Side-chain chemistry of a minibinder against alpha-fetoprotein

The site on this albumin domain of human alpha-fetoprotein poses a problem of mixed chemistry. Its helices present leucines, valines and phenylalanines alongside glutamates, histidines and a glutamine, so a binder has to cover greasy surface without stranding polar groups away from water. All structures and binding effects described here are computed predictions, not measurements.

The target sequence: KELRESSLLNQHACAVMKNFGTRTFQAITVTKLSQKFTKVNFTEIQKLVLDVAHVHEHCCRGDVLDCLQDGEKIMSYICSQQDTLSNKITECCKLTTLERGQCIIHAENDEKPEGLSPNLNRFLGDRDFNQFSSGEKNIFLASFVHEYSRRHPQLAVSVILRVAKGYQELLEKCFQTENPLECQDKGEEELQ

The starting design, a 64-residue helical minibinder: MSKELQEILNDMKELAEILKKELEELKRENKKDDPEYQLRLRIVAFMYFMITMSIEYFEDAIKQ

This is the structural model for those sequences.
Amino acid sequence: KELRESSLLNQHACAVMKNFGTRTFQAITVTKLSQKFTKVNFTEIQKLVLDVAHVHEHCCRGDVLDCLQDGEKIMSYICSQQDTLSNKITECCKLTTLERGQCIIHAENDEKPEGLSPNLNRFLGDRDFNQFSSGEKNIFLASFVHEYSRRHPQLAVSVILRVAKGYQELLEKCFQTENPLECQDKGEEELQ
Amino acid sequence: MSKELQEILNDMKELAEILKKELEELKRENKKDDPEYQLRLRIVAFMYFMITMSIEYFEDAIKQ
Repeated sequence: KELRESSLLNQHACAVMKNFGTRTFQAITVTKLSQKFTKVNFTEIQKLVLDVAHVHEHCCRGDVLDCLQDGEKIMSYICSQQDTLSNKITECCKLTTLERGQCIIHAENDEKPEGLSPNLNRFLGDRDFNQFSSGEKNIFLASFVHEYSRRHPQLAVSVILRVAKGYQELLEKCFQTENPLECQDKGEEELQ
Repeated sequence: MSKELQEILNDMKELAEILKKELEELKRENKKDDPEYQLRLRIVAFMYFMITMSIEYFEDAIKQ
């Protein structure tokens, strides 16, 4: 009986990861968590993103008890850090381990920090994006998604990801020009 | 791509309703002293949590 339900969990987790792929799944998770926990910095968001992705990959591989324990640990961590993550999950964290995950998913997003700049003008600056390693590009673009998402908690993930792709393409173009900063200024205006 | 995502989303919503009903039935029976029952309760609750999160991901991915 538990074996049948365990098989459904494996199939679901695998289907999610297969349909998005690891990179897209992580980008969606960065977006959603950055919109929910708008006051949290990128380092903390990325830690949660990697933990969420790990749970999905672990559940896909079929060790159901271990993946269940991993998922419960993430929820315990979130509630242990609620003071820094969001004041919108206080009541959720008083619920049982059976109920708090649903509560947290449906909790409203935190409010944007006061004084948060509405624009990400020259987010990269004059660093040459085309000289970044593949890993450096991925981390940088994830940080852009984080900063953009926390400024736009009302936008759909698909919109955020299109903006991020447009920004990546803009950077690749601009650092082939003689005036990359001017190129960025014009292109970033169009993204907004 | 949105057609395939919509089909997956519909399948997840159907599974979510099944899991929700099963979770409610397990909570109603309330066999606190049966470890196998409590483990099943944890697994079904976790599956429902996972599917709920996935539904939000897929719905947002389809939106324009």

Each variant is made from the best binder so far, the baseline, and compared with it. Mutations carry forward only when the baseline changes.

The first variant is L39R+T52L+S54T+K63H. Binder Leu39 grazes the target, while Thr52, Ser54 and Lys63 hydrogen-bond to target Gln102, His12 and Ser158 respectively, the last through backbone. The predicted interaction suffers. Those bonds disappear, although binder Leu52 still lies against target Gln102 and Thr54 bonds to target His56. Lost polar pairing may be the cost, but no single mutation can be blamed.

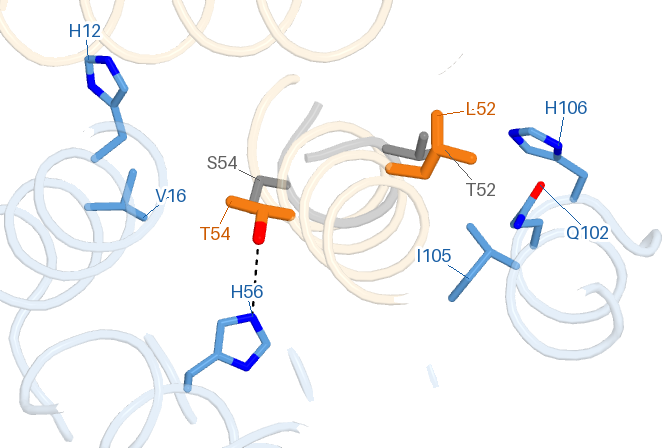
T52L and S54T near target His12, His56 and Gln102, with old side chains gray, new ones orange and target residues blue. In every panel, a dashed line is a polar contact in that particular model; the discussion ignores those that don't recur across predictions.

In R42L+M53F+D60A+K63S, the binder gives up Arg42, which pairs with target Glu72, along with Met53, Asp60 and Lys63, which meet target Ile105, Val157 and Ser158. The result is predicted to bind about as tightly as the baseline. Binder Leu42, Phe53 and Ala60 keep contact with target Leu68, Ile105 and Val157, and Ser63 makes a backbone hydrogen bond with target Arg162. The salt bridge seems dispensable in this combination.

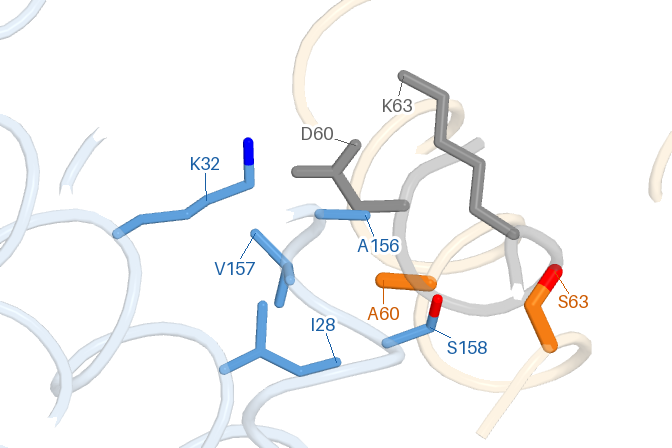
D60A and K63S with target Lys32, Val157 and Ser158.

M47E replaces a methionine resting on target Glu5, Leu8 and Leu9. In the prediction it roughly matches the baseline. The glutamate still lies against target Glu5 and Leu9 despite the like charge, perhaps because its methylenes supply packing while its carboxylate reaches water.

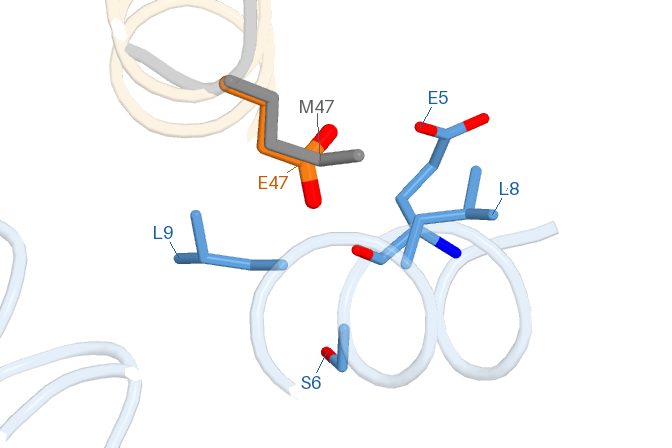
M47E beside target Glu5, Leu8 and Leu9.

Next is F46S+I51M+Y57S+I62M. Binder Phe46 sits among target Leu9, Cys59, Cys67, Leu68 and Gly71; Ile51 touches target His12, Tyr57 meets target Thr29 and Lys32, and Ile62 has no regular partner. The modelled interaction suffers badly. Binder Ser46 keeps target Leu68 and bonds to target Glu72 but leaves the rest of the pocket, and Ser57 hardly reaches the surface. Binder Met51 adds target Leu9, while Met62 stays free. Shrinking two aromatics to serine probably removes too much packing.

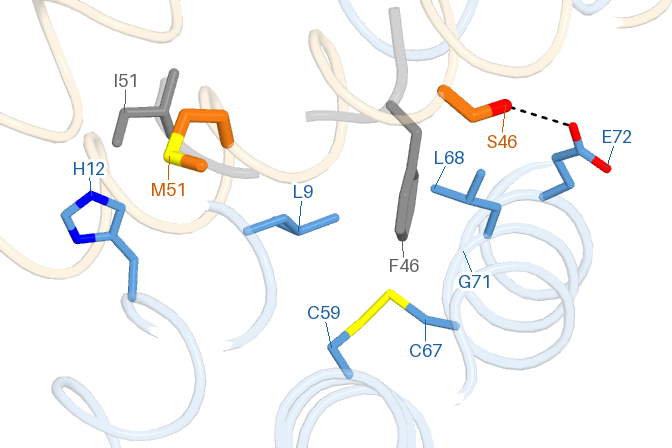
F46S and I51M among target Leu9, His12, Cys59, Leu68 and Glu72.

L41I+R42V+Y48H+Q64D changes binder Leu41 and Arg42, both against target Leu98, together with Tyr48 on target Gln102 and the loosely engaged terminal Gln64. This variant is expected to bind more loosely than the baseline. Binder Ile41 and Val42 retain target Leu98, His48 bonds to target Gln102, and Asp64 makes a backbone hydrogen bond with target Arg162. However, salt bridges to target Glu72 and Glu99 go, as does some packing on target Leu9, and these losses may add up.

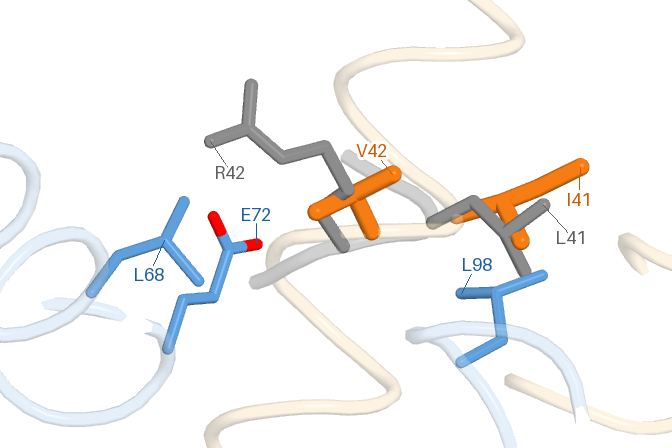
R42V and L41I with target Leu68, Glu72 and Leu98.

D60H alters the aspartate lying against target Val157. It is predicted to underperform the baseline. The histidine leaves that valine and only brushes target Ser158. Since alanine kept the contact in an earlier combination, a poorly fitting ring is a likelier explanation than the missing charge.

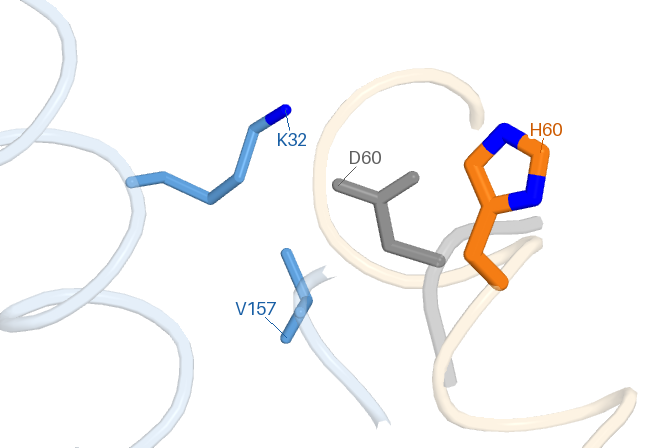
D60H near target Lys32 and Val157.

S54V removes the hydroxyl that bonds to target His12. The computed interaction is essentially unaffected. Valine settles against target His12 and Val16, so a small nonpolar contact can apparently stand in for the hydrogen bond.

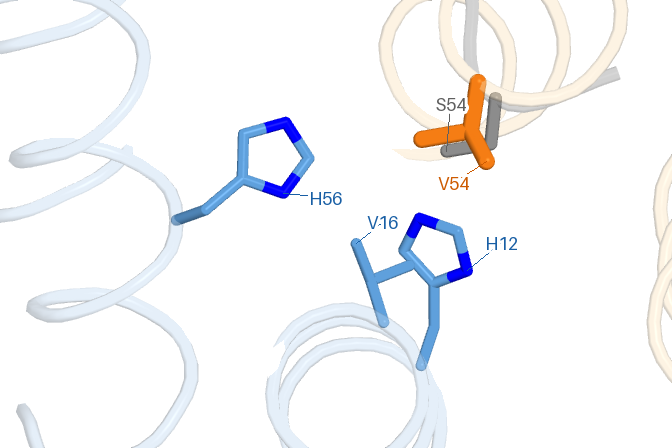
S54V with target His12, Val16 and His56.

S54F puts an aromatic ring in place of that same serine beside target His12. The predicted binding is looser than the baseline's. The ring meets target Ala13 and His56, while binder Phe46 loses target Leu9 and Cys59. Given that valine is tolerated, the trouble is probably bulk, which disturbs the packing further along the helix.

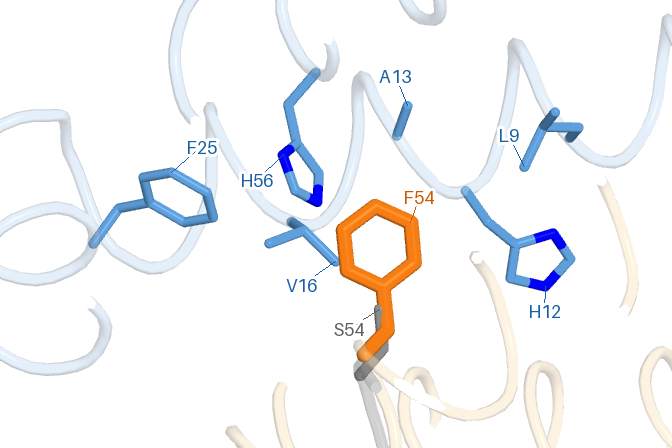
S54F among target Leu9, His12, Ala13 and His56.

In M12T+R40E+R42M+A45F, the outgoing binder residues are Met12 on target His12, Arg40 and Arg42 paired with target Glu5 and Glu72, and Ala45 just reaching target Leu98. The variant falls far short of the baseline in the prediction. It cannot be placed reliably on the target, so there are no new contacts to interpret. Charge reversal beside a glutamate and crowding by the new ring are both plausible, but remain guesses.

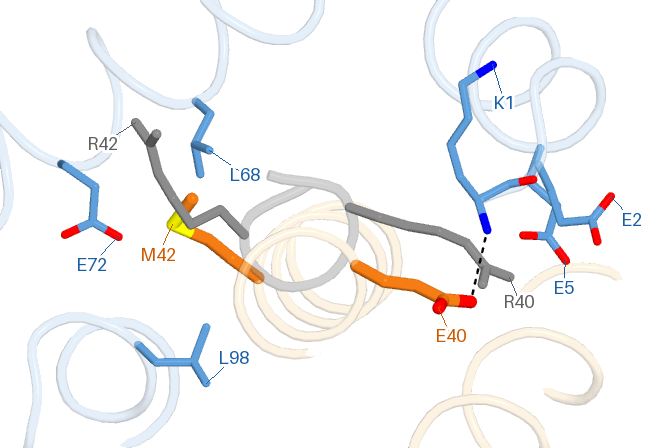
R42M and R40E with target Glu2, Glu5, Glu72 and Leu98.

F49N replaces a phenylalanine touching target Met75, Gly101 and Ile105. The predicted interaction benefits, and this becomes the baseline. Asparagine keeps target Gly101 and Ile105 and adds a hydrogen bond to target Gln102, while binder Phe46 and Met50 gain target Val55 and Cys59 respectively. A side chain with a polar end may suit this spot better than a rigid hydrophobic ring.

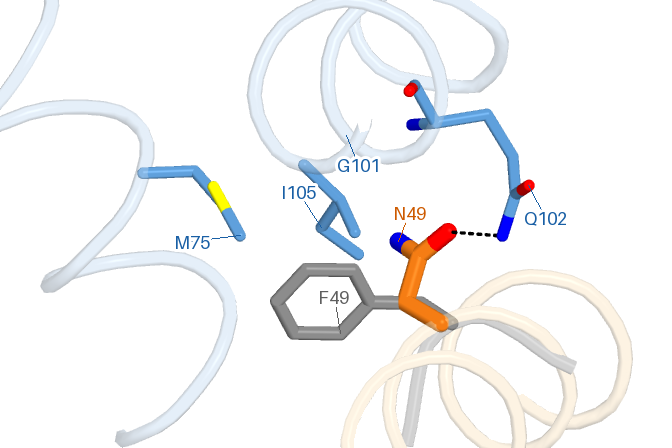
F49N with target Met75, Gly101, Gln102 and Ile105.

L5H+E7K+I51M+Y57T follows. In the new baseline, binder Leu5 skims target Asn19, Glu7 has no steady partner, Ile51 meets target His12, and Tyr57 spreads over target Phe20, Phe25, Ile28, Thr29 and Lys32. The variant is predicted to bind slightly more tightly, and all four mutations carry forward. Binder His5 rests on target Asn19 and Phe20, Lys7 stays free, Met51 keeps target His12, and Thr57 fits against target Val16, Phe25 and Ile28. Threonine's methyl may preserve packing that serine could not, though the gain belongs to the whole set.

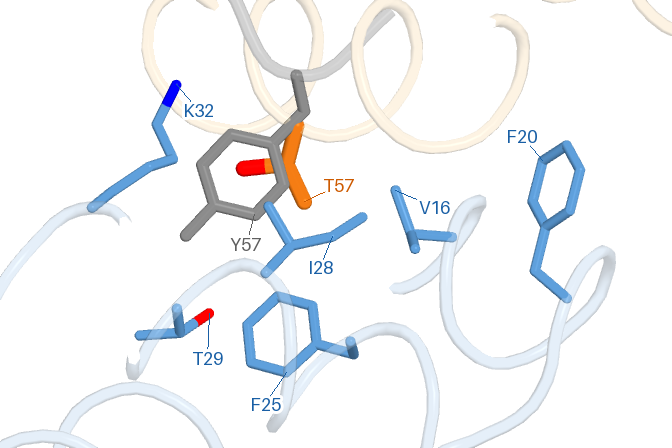
Y57T among target Val16, Phe20, Phe25 and Ile28.

L15F enlarges a leucine on the binder's first helix that touches target Leu8. It slightly outperforms the baseline in the prediction and takes its place. The ring spans target Glu5, Leu8 and Leu9, and binder Arg40 gains a salt bridge to target Glu2. Broader coverage of this target helix is the likely benefit.

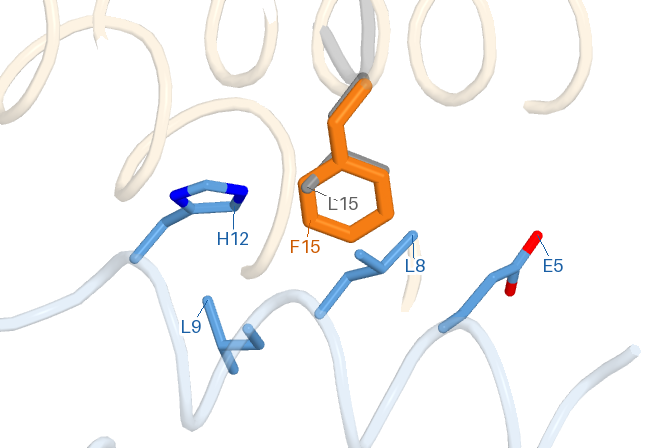
L15F beside target Glu5, Leu8, Leu9 and His12.

M50V shortens a methionine that reaches target Val55, His56 and Cys59. The modelled interaction suffers slightly. Of those partners valine retains only the cysteine, which suggests that a short, branched side chain fills this space less well.

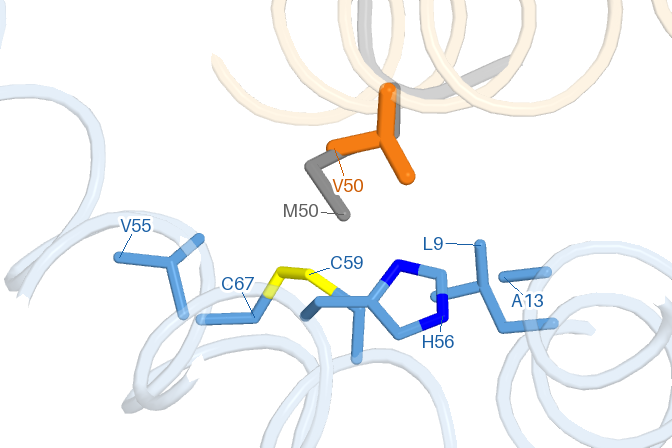
M50V with target Val55, His56 and Cys59.

K63T changes a lysine that now only grazes target Ser158 and Arg162. The expected binding is about as tight as the baseline's. Threonine lies against target Ser158, and binder Glu56 pairs with target Lys32, but these contacts apparently add little.

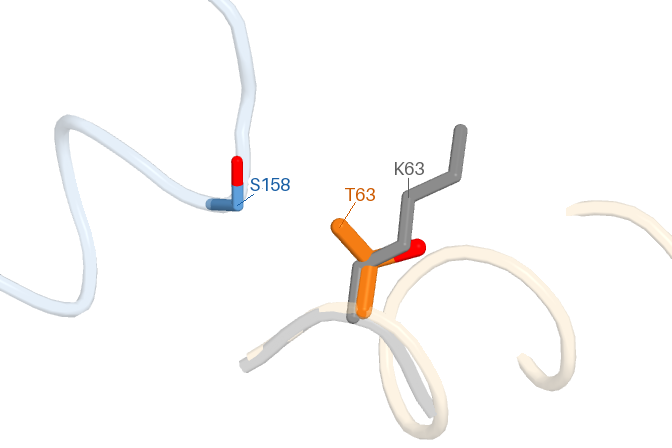
K63T next to target Ser158.

In D11G+K27I+F46L+M53F, binder Asp11 and Lys27 start with only glancing contacts. Binder Phe46 is held by target Val55, Cys59, Val64, Cys67 and Leu68, and Met53 touches target Ile105. The set roughly matches the baseline in predicted binding. Binder Gly11 and Ile27 offer little or no contact, Leu46 meets target Leu68 and Glu72, and Phe53 reaches target Phe25 and Val52. The new ring's packing may offset what the leucine gives up.

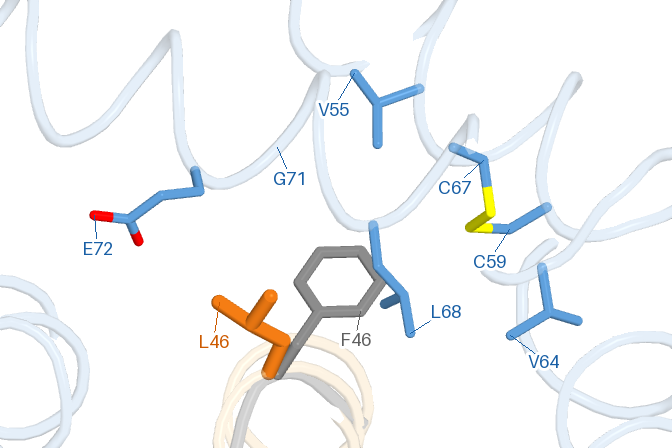
F46L among target Val55, Cys59, Leu68 and Glu72.

N49R replaces the asparagine that bonds to target Gln102 and touches target Gly101 and Ile105. The computed interaction is largely unaffected. Arginine loses the bond but keeps the packing and reaches target Met75, so that bond is not essential. Its partners are those of the original phenylalanine, and contacts alone therefore do not explain the preference here, though polarity or flexibility might.

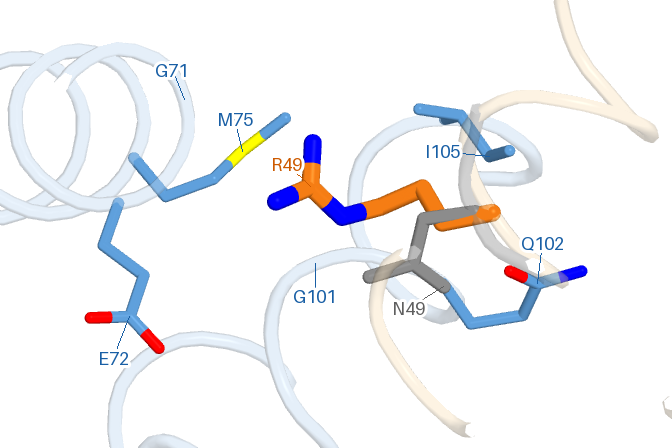
N49R with target Met75, Gly101, Gln102 and Ile105.

D11G+K27I+M50V+F58M alters the binder's marginal Asp11 and Lys27, Met50 on target Val55, His56 and Cys59, and Phe58 on target Ala15, Val16, Asn19 and Phe20. It is predicted to bind about as tightly as the baseline. Binder Gly11 and Ile27 again do little at the interface, Val50 shifts to target Leu9 and Ala13, and Met58 keeps most of the ring's partners. That repacking may absorb the small cost of M50V alone.

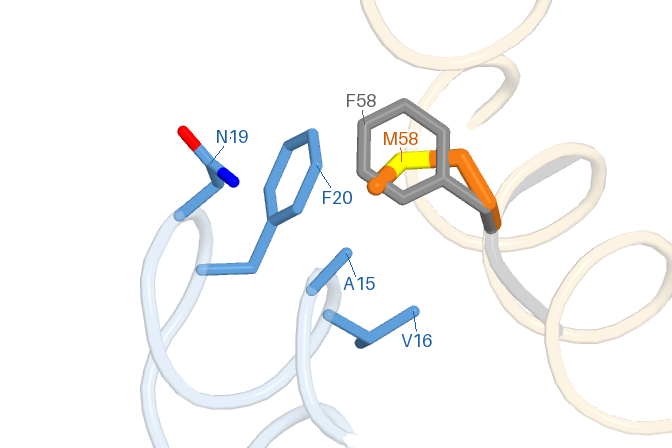
F58M against target Ala15, Val16, Asn19 and Phe20.

Y48N removes a ring lying on target Gln102. Its predicted standing is level with the baseline. The asparagine scarcely reaches that glutamine, while binder Gln64 picks up target Thr24 and Leu161. Either the ring contributes little or adjustments elsewhere compensate.

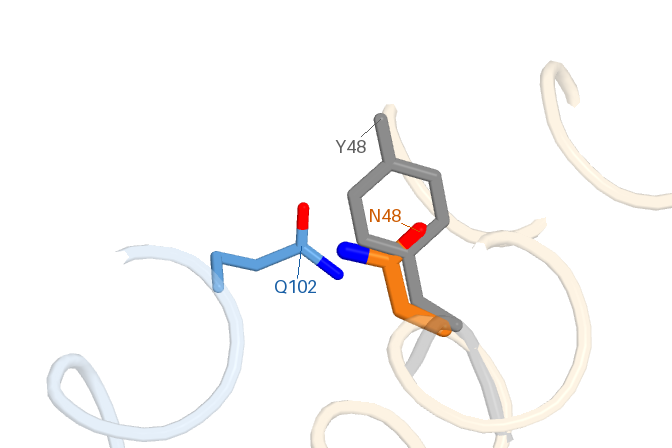
Y48N beside target Gln102.

The best design overall carries L5H+E7K+L15F+F49N+I51M+Y57T. It is predicted to bind far better than the starting design, and its interface is modelled with confidence.

Its sequence: MSKEHQKILNDMKEFAEILKKELEELKRENKKDDPEYQLRLRIVAFMYNMMTMSIETFEDAIKQ

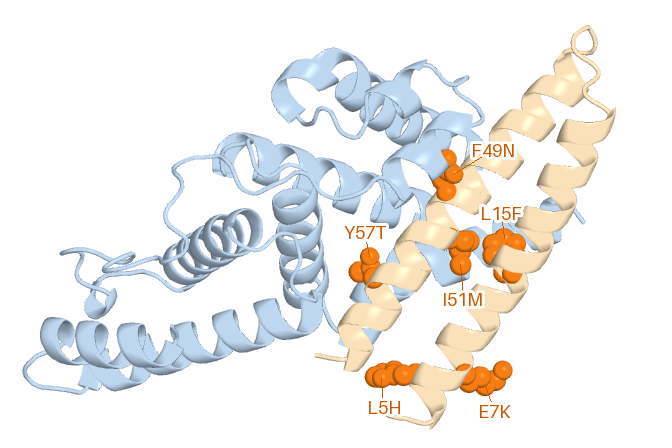
The whole final complex, with the target pale blue, the binder pale orange and side chains that differ from the start as orange spheres.

The predictions favor a binder whose second helix lays hydrophobic side chains along the target. Binder Phe46 and Met50 cover the patch around target Val55, Cys59 and Leu68, while Thr57 and Phe58 cover the one around target Val16, Phe20 and Phe25. Leucine at binder position 46 and methionine at 58 are tolerated in combinations. From the first helix, an aromatic ring at 15 adds a little by covering target Leu8 and Leu9.

On the polar side, they favor asparagine or arginine over phenylalanine at binder position 49, and a small residue such as serine or valine at 54. The best design also keeps binder Thr52 bonded to target Gln102 and Arg40 paired with target Glu2 and Glu5, although neither position is tested alone. Binder positions 47, 48 and 63 accept the single mutations tried. The predictions argue against phenylalanine at 54, histidine at 60 and, mildly, valine alone at 50. On the less direct evidence of combined mutations, they also discourage cutting both 46 and 57 down to serine, or placing an acid at 40 together with a large ring at 45.